Interviewer: The target is Polymerase nucleotidyl transferase domain-containing protein: MQSCSAFGVDADGLITLPAEPPLQPEYLGVLDGLCASLHAPASPPLHSLYLYGSVARGTARPGVSDLDLCLILQHPATPQQLRHLEQLRQALQARHPRVSKIDFDIGHLAQVLAAENLDSWGYWLKHHCRCLSGEDLRRRFAPFRPSREIALAVNGDFQRVLDDYAERIEGERQPAQILRLQREASRKLIRATHLLRAEQEPSWPHSLDEHVRLFVQRYPDMAVPIAEFRQTAEAGAAASAGFSRRLRQMVQWMAAEHIRPRARN

The starting binder is a nanobody, numbered sequentially: QVQLQESGGGLVQAGGSLRLSCAASGSLSSFLVLGWYRQAPGKQRELVAVILDGETDYADSVKGRFTISRDNAKNTVYLQMDSLRPEDTAVYYCNARRGLKLSDGYWGQGTQVTVSS

Computed backbone of the complex, before any changes:
């Protein structure tokens, strides 16, 4: 019986919530320091703090993985507050070499709760984040169902972002940074293929392999190109020759395919 | 895709002035954050001036001496640096971002500023 072949959704067709495994001990110190600093009086008033990415999933690799945070402020950031948060980010990053970088994704309460941001901020907080402090806004969002609207809200920026990656890679001279940029671009590209989902597709991909599987099911002629990016997305992958050219070609194809009218399956 | 190119650096005596320019190959109006960073030898990059949605802020070390501005018609960001000190010696980098996440920013190649005593 193929009813259990749909993935990433529960029995009612609702997108599954992420697991919250115990945090790896290697990250408790940086998380404690970060929480203390973000709640200090000098810091902007914080509504809630969230962790996402490999550290949130318990799959981070010390010295390799980023520390990814969503900071939800009480009010829109001022330039003084942005400069403060940047100084804090750099100071914490310098003290904690087991993270390769710290990333702050900054929003504010009214923005996150706005109806026009439901499929972006609401979906992201509910399905990719775990709350570290403050009031957990994920409880305020209704369950999400698979939709092209969510895929667009999360990945509709793909052309701009990936074109930027191509330029950064072409201009970078340090081999280690080239590898990092190629890996990041490959991961973004693979996730962005979700924009090309069939309208009625019941599955919701969570992993890179699930993204590739869903994409190849719909576009079998793209199996070889996407597999090359999937290989480059692995930590430890060798630098990929001709990467920027292949990336730009794939982005152009995705952009054209994205706007093409679709028939029902 | 936007390229940023800094210019206007050079050698100047302490107490002097320089104006740095950052020309963008695309529209600056699409960016939420514009900034100037500097990096002295052996130190981390420091954010010294920022525009966020039309409002500005400065590092304490440069307040009252440096002024960041933008000209959207020319797609250019400026840093006016007055009353320069030897400790202002650094490579200066322009940065532009569409959001508040630093890793999404565009960077220029940098321009050297050297302030002699």
């Amino acid at each position: 019986m193929q009813s259990c072949s749909a993935f990433g959704v529960d029995a009612d067709g609702l997108i599954t919530l992420p697991a919250e495994p115990p945090l790896q001990p290697e990250y408790l110190g940086v998380l404690d320091g970060l929480c203390a600093s973000l709640h200090a009086p000098a810091s902007p008033p914080l509504h809630s703090l969230y962790l996402y990415g490999s550290v949130a999933r318990g799959t981070a690799r010390p010295g390799v993985s980023d520390l990814d945070l969503c900071l939800i402020l009480q009010h829109p950031a001022t330039p003084q507050q942005l400069r403060h948060l940047e100084q804090l980010r750099q100071a914490l990053q310098a003290r904690h070499p087991r993270v390769s970088k710290i990333d702050f994704d900054i929003g504010h309460l009214a923005q996150v709760l706005a109806a026009e941001n439901l499929d972006s901020w609401g979906y992201w907080l509910k399905h990719h984040c775990r709350c570290l402090s403050g009031e957990d806004l994920r409880r305020r969002f209704a369950p999400f169902r698979p939709s092209r609207e969510i895929a667009l809200a999360v990945n509709g920026d793909f052309q701009r972002v990936l074109d930027d990656y191509a330029e950064r890679i072409e201009g970078e001279r340090q081999p280690a940074q080239i590898l990092r940029l190629q890996r990041e671009a490959s991961r973004k590209l693979i996730r962005a293929t979700h924009l090309l989902r069939a309208e009625q597709e019941p599955s919701w991909p969570h992993s890179l392999d699930e993204h590739v599987r869903l994409f190849v099911q719909r576009y079998p002629d793209m199996a070889v190109p996407i597999a090359e990016f999937r290989q480059t997305a692995e930590a430890g992958a060798a630098a990929s020759a001709g990467f920027s050219r292949r990336l730009r070609q794939m982005v152009q194809w995705m952009a054209a395919e994205h706007i093409r009218p679709r028939a029902r399956n | 895709q936007v390229q940023l190119q800094e210019s206007g650096g050079g050698l100047v005596q302490a107490g002097g002035s320089l104006r740095l320019s950052c020309a963008a190959s695309g529209s600056l109006s699409s960016f939420l954050v514009l900034g100037w960073y500097r990096q002295a030898p052996g130190k981390q990059r420091e954010l010294v001036a920022v525009i966020l949605d039309g409002e500005t802020d400065y590092a304490d070390s440069v307040k009252g001496r440096f002024t960041i501005s933008r000209d959207n018609a020319k797609n250019t960001v400026y840093l006016q640096m007055d009353s320069l000190r030897p400790e202002d010696t650094a490579v200066y980098y322009c940065n532009a971002r569409r959001g508040l996440k630093l890793s999404d920013g565009y960077w220029g190649q940098g321009t050297q500023v050297t302030v002699s005593s």

Designer: Every structure here, and every verdict on binding, is computed rather than measured.

Interviewer: What does the binder variant p.Asp57Gln + p.Ala59His do?

Designer: It gives a large predicted loss. Binder Asp57, in CDR2, lies against target Pro79 and Gln80 and forms a salt bridge with Arg83, which its neighbor Ala59 only grazes. The variant cannot be placed reliably on the target. Losing the negative charge may be responsible, but the added histidine could also contribute.

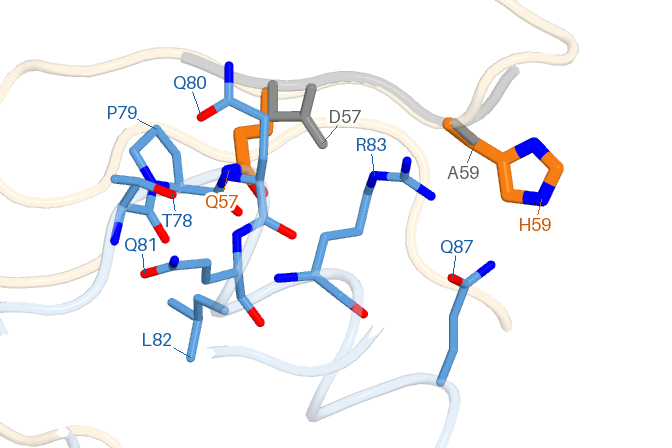
The p.Asp57Gln + p.Ala59His sites near target Pro79, Gln80 and Arg83, with old side chains gray, new ones orange and target residues blue. The close-ups each come from a single predicted structure, whose polar contacts are dashed; some don't hold up in repeat predictions, and the text doesn't count them.

Interviewer: How about p.Leu52Tyr + p.Asp57Gly?

Designer: The predicted loss is large, with no dependable binding arrangement. Binder Leu52, also in CDR2, nestles against target Ala77, Thr78, Pro79 and Leu82. Tyrosine might crowd that patch, while glycine cannot pair with target Arg83. Either could do the damage.

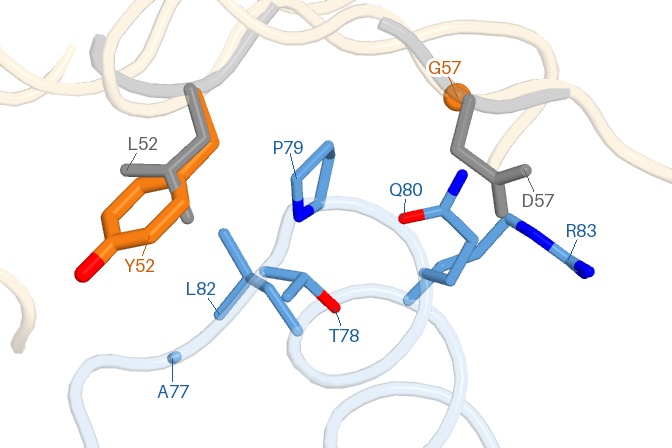
The p.Leu52Tyr + p.Asp57Gly sites beside target Ala77, Pro79, Leu82 and Arg83.

Interviewer: And p.Ala59Thr + p.Leu100Tyr?

Designer: That brings a large predicted loss, and the model cannot settle on a complex. Binder Leu100, in CDR3, makes hydrophobic contact with target Leu82 and Ile106. A bulky ring with a hydroxyl may fit poorly there, though the threonine's effect cannot be separated out.

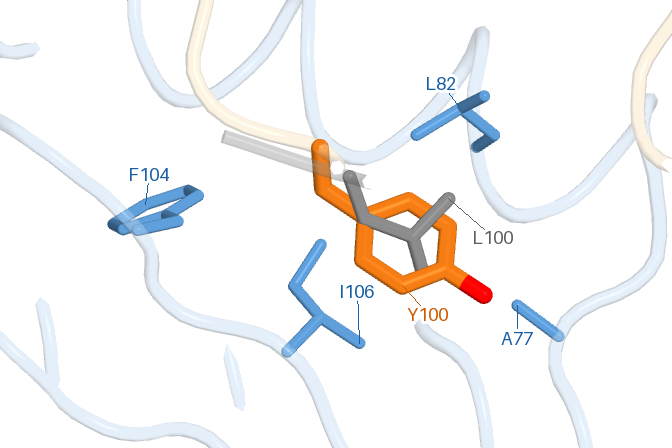
The p.Leu100Tyr site with target Ala77, Leu82, Phe104 and Ile106.

Interviewer: What happens with p.Leu100Phe alone?

Designer: A large predicted loss follows. Leucine's contacts with target Leu82 and Ile106 give way to an uncertain placement of the binder. Phenylalanine is hydrophobic and has no hydroxyl, so size or shape is the likelier problem.

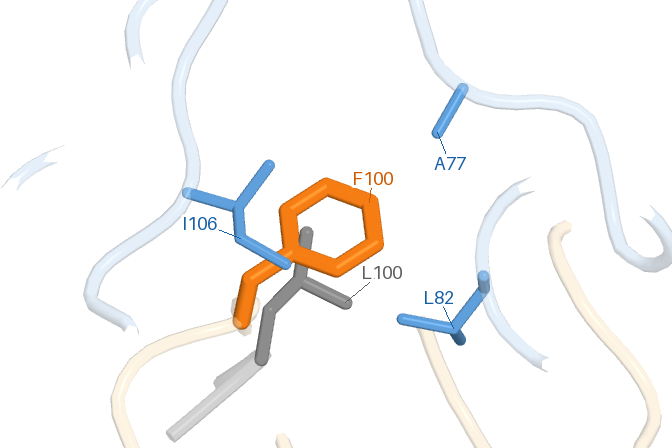
The p.Leu100Phe site among target Ala77, Leu82 and Ile106.

Interviewer: How does p.Leu100Ile compare?

Designer: It too shows a large predicted loss, without a trustworthy complex. Isoleucine matches leucine in size but branches closer to the backbone. Together, these variants suggest that the surface at target Leu82 and Ile106 needs leucine's particular shape.

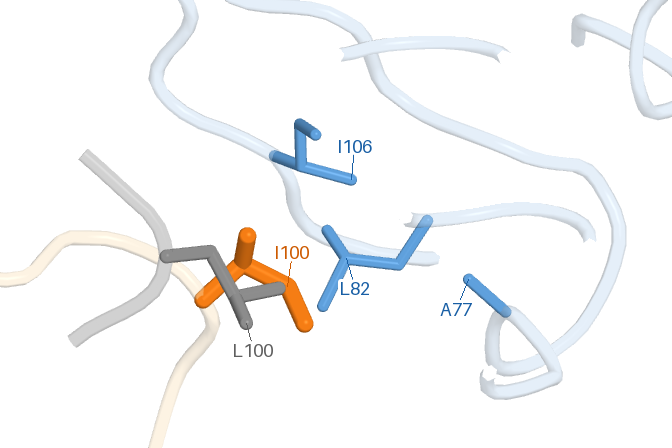
The p.Leu100Ile site facing target Ala77, Leu82 and Ile106.

Interviewer: What about p.Leu32Lys?

Designer: It yields a clear predicted gain and becomes the baseline. Neither leucine nor lysine at this CDR1 position touches the target consistently, so contacts do not explain the result.

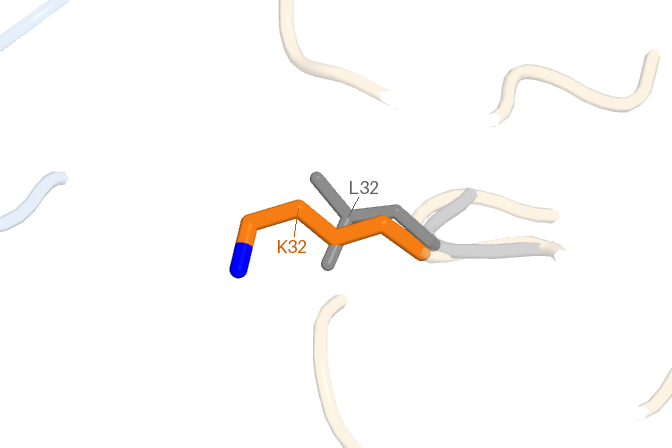
The p.Leu32Lys site, with no target residue close enough to be drawn.

Interviewer: On that baseline, what does p.Arg97Met + p.Tyr106Asp do?

Designer: The predicted gain is large, and both CDR3 changes join Lys32 in the baseline. Binder Tyr106 only brushes target Arg160 and Asp164, whereas Asp106 forms a salt bridge with target Arg168. Binder position 97 has no lasting target contact as either arginine or methionine.

Other contacts appear too. Binder Val50 meets target Arg83, binder Leu100 makes a backbone hydrogen bond with target Ile106, and binder Asp104 pairs with target Arg89. A more negative loop plausibly suits these arginines and seats better, but neither change can take the credit alone.

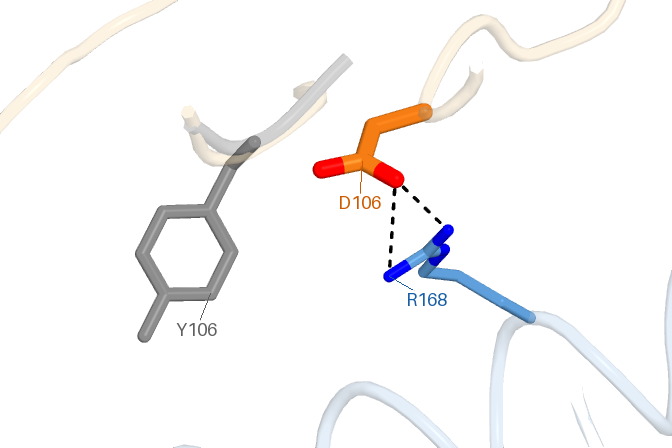
The p.Tyr106Asp site and target Arg168, with the old binder overlaid on the new pose.

Interviewer: How does p.Leu102Tyr + p.Ser103Tyr fare?

Designer: It comes out as a large predicted loss. In the baseline, CDR3's Leu102 sits among target Leu82, Leu85, Glu86, Phe104 and Ile106, and its backbone hydrogen-bonds to that of Phe104. Binder Ser103 rests against target Asp103. With two tyrosines, no convincing complex emerges, perhaps because one or both are too big to lie along this target strand.

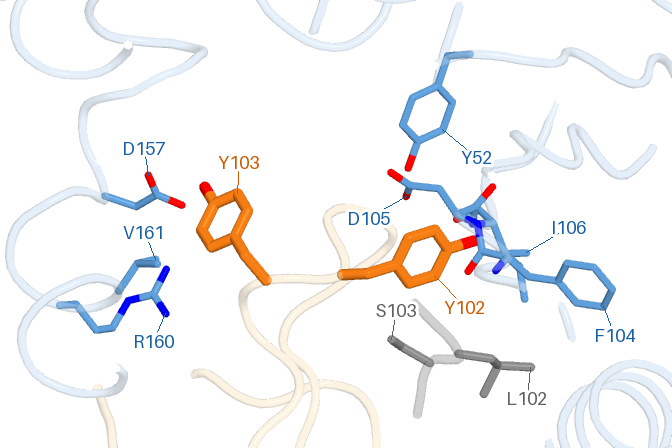
The p.Leu102Tyr + p.Ser103Tyr sites near target Phe104, Asp105, Ile106 and Arg160.

Interviewer: And p.Leu102Gly?

Designer: The result is a large predicted loss, with the binder's position left uncertain. Glycine removes the side chain that fills the mostly hydrophobic site between the target's helix and strand. Its flexibility may also loosen the backbone pairing with target Phe104.

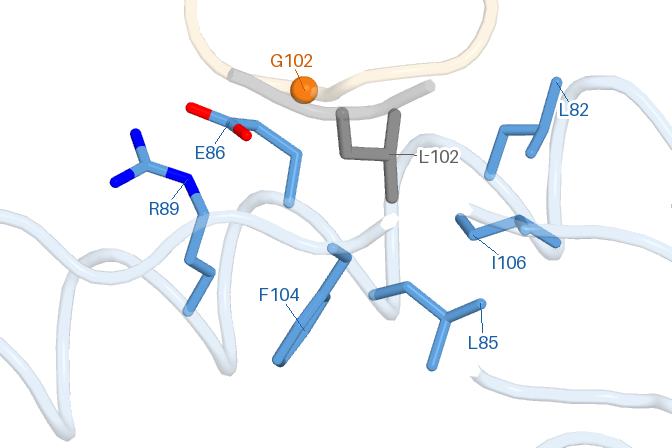
The p.Leu102Gly site with target Leu82, Leu85, Glu86, Phe104 and Ile106.

Interviewer: What comes of p.Arg98Lys?

Designer: Predicted binding is essentially unchanged, so the baseline keeps arginine. Binder Arg98, in CDR3, touches target Arg160, putting two positive charges close together. Lysine makes no persistent contact. Lost packing and reduced repulsion may cancel, or both may matter little.

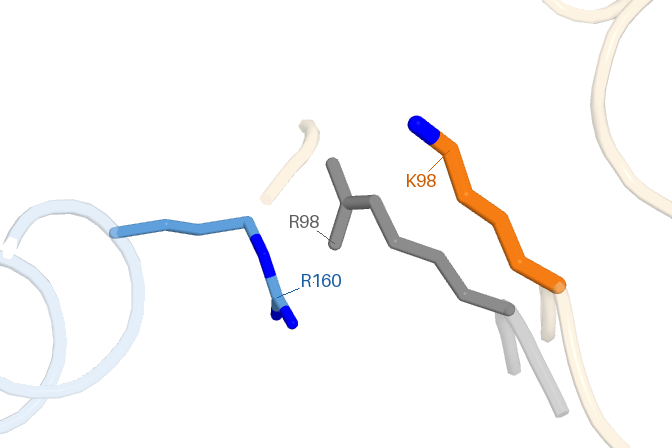
The p.Arg98Lys site next to target Arg160.

Interviewer: What about p.Leu52Phe + p.Asp104Gly?

Designer: That pair produces a large predicted loss. Binder Phe52 retains leucine's contacts with target Ala77, Pro79 and Leu82 but misses Thr78. In CDR3, Asp104 has a salt bridge to target Arg89, a hydrogen bond to target Gln93 and contact with target Lys101. Glycine trades all three for a backbone hydrogen bond to target Asp103. Those missing polar contacts look costly, though the phenylalanine may share the blame.

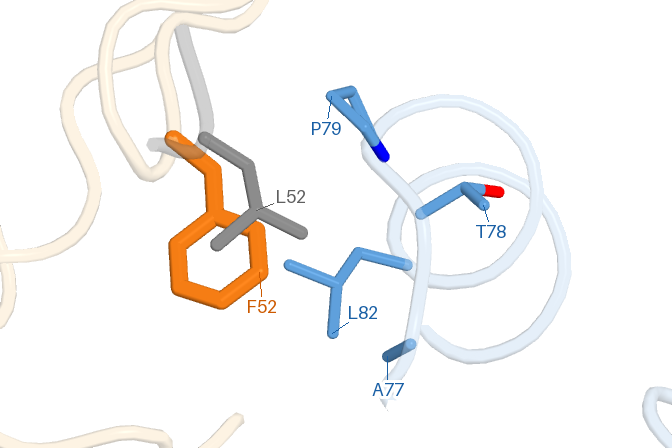
The p.Leu52Phe site against target Ala77, Thr78, Pro79 and Leu82.

Interviewer: What does p.Asp57Arg do by itself?

Designer: It causes a large predicted loss and leaves no reliable complex. The aspartate that pairs with target Arg83 becomes a long, positive side chain, likely turning attraction into repulsion. This shows that position 57 matters on its own in the predictions.

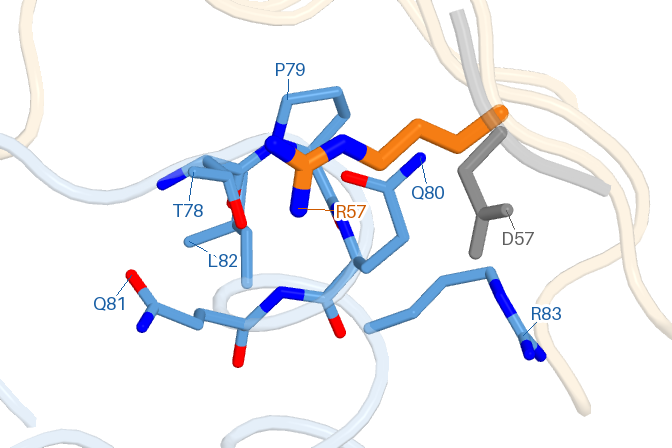
The p.Asp57Arg site near target Pro79, Gln80 and Arg83.

Interviewer: And p.Asp57Tyr + p.Asp104Thr?

Designer: Here the predicted loss is large, and the model finds no secure placement. Neither neutral replacement can form the baseline's salt bridges, from binder Asp57 to target Arg83 and from binder Asp104 to target Arg89. That fits a need for acidic partners, without revealing which matters more.

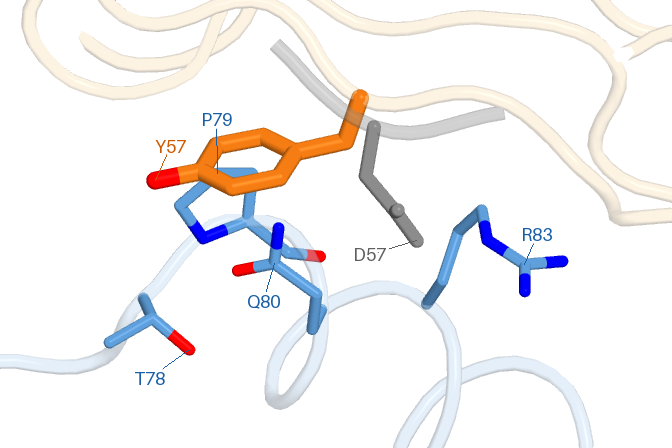
The p.Asp57Tyr site by target Thr78, Pro79, Gln80 and Arg83.

Interviewer: How does p.Leu52Val + p.Thr56Arg turn out?

Designer: It registers a large predicted loss. The shorter binder Val52 keeps target Pro79 and Leu82 but no longer reaches Ala77 or Thr78. In the same loop, Thr56 skims target Pro79 and Gln80, while Arg56 skims only Pro79. Thinner packing could explain the result, as could extra positive charge near an arginine-bearing helix.

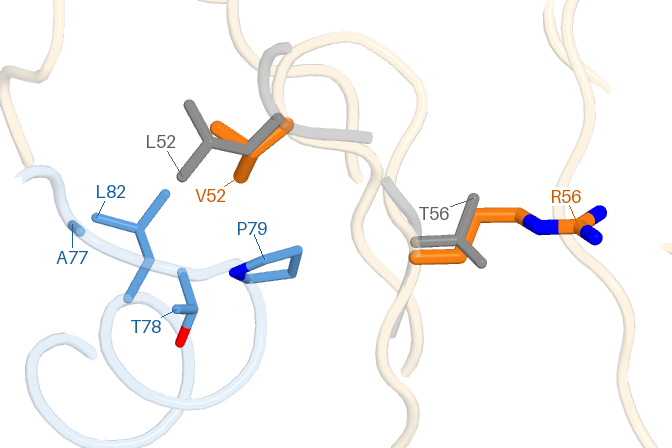
The p.Leu52Val + p.Thr56Arg sites with target Ala77, Thr78, Pro79 and Leu82.

Interviewer: What about p.Ser103Arg?

Designer: A large predicted loss results, with no credible binding arrangement. Binder Ser103 touches target Asp103, so arginine might seem a natural partner. However, target Arg89 and Lys101 are also nearby, and the long side chain may meet repulsion or lack room. Crowding would also fit the earlier variant with tyrosine here.

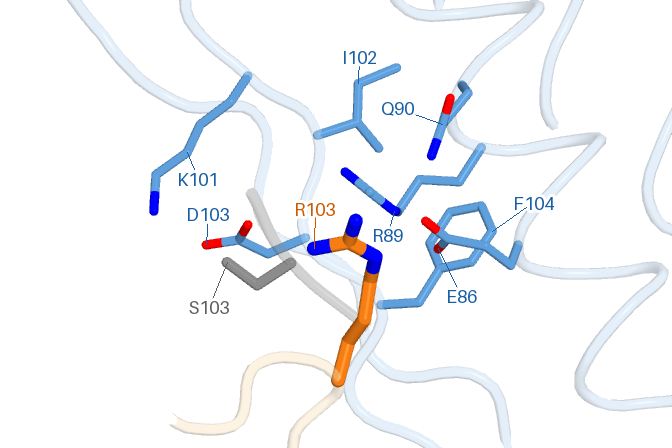
The p.Ser103Arg site among target Glu86, Arg89, Lys101 and Asp103.

Interviewer: Which design is best overall?

Designer: The baseline carrying p.Leu32Lys + p.Arg97Met + p.Tyr106Asp, which has a confidently modelled interface and a large predicted gain over the start: QVQLQESGGGLVQAGGSLRLSCAASGSLSSFKVLGWYRQAPGKQRELVAVILDGETDYADSVKGRFTISRDNAKNTVYLQMDSLRPEDTAVYYCNAMRGLKLSDGDWGQGTQVTVSS

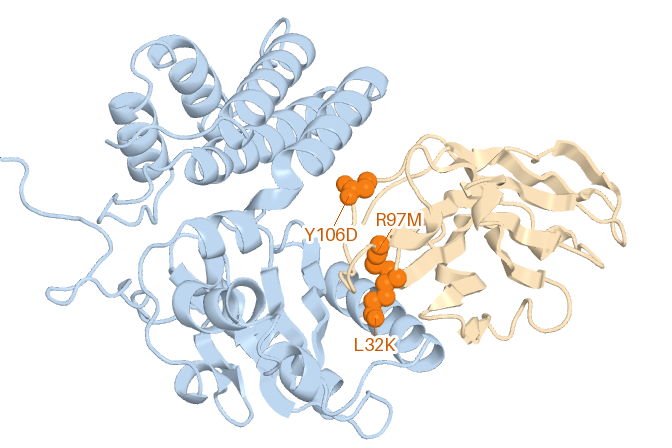
The whole final complex, with the target pale blue, the binder pale orange and side chains that differ from the start as orange spheres.

Interviewer: What does this target want from a binder?

Designer: The predictions favor leucines at binder positions 100 and 102, covering the hydrophobic surface around target Leu82 and Ile106 while their backbones pair with the target strand. They favor aspartates at binder positions 57, 104 and 106, opposite target Arg83, Arg89 and Arg168. Leucine at binder position 52 suits the patch around target Pro79, although the evidence for positions 52, 104 and 106 comes only from paired changes. The binder's Lys32 and Met97 are worth keeping despite lacking steady contacts.

The predictions argue against reshaping or removing the two CDR3 leucines, enlarging binder Ser103, or putting positive charge opposite target Arg83.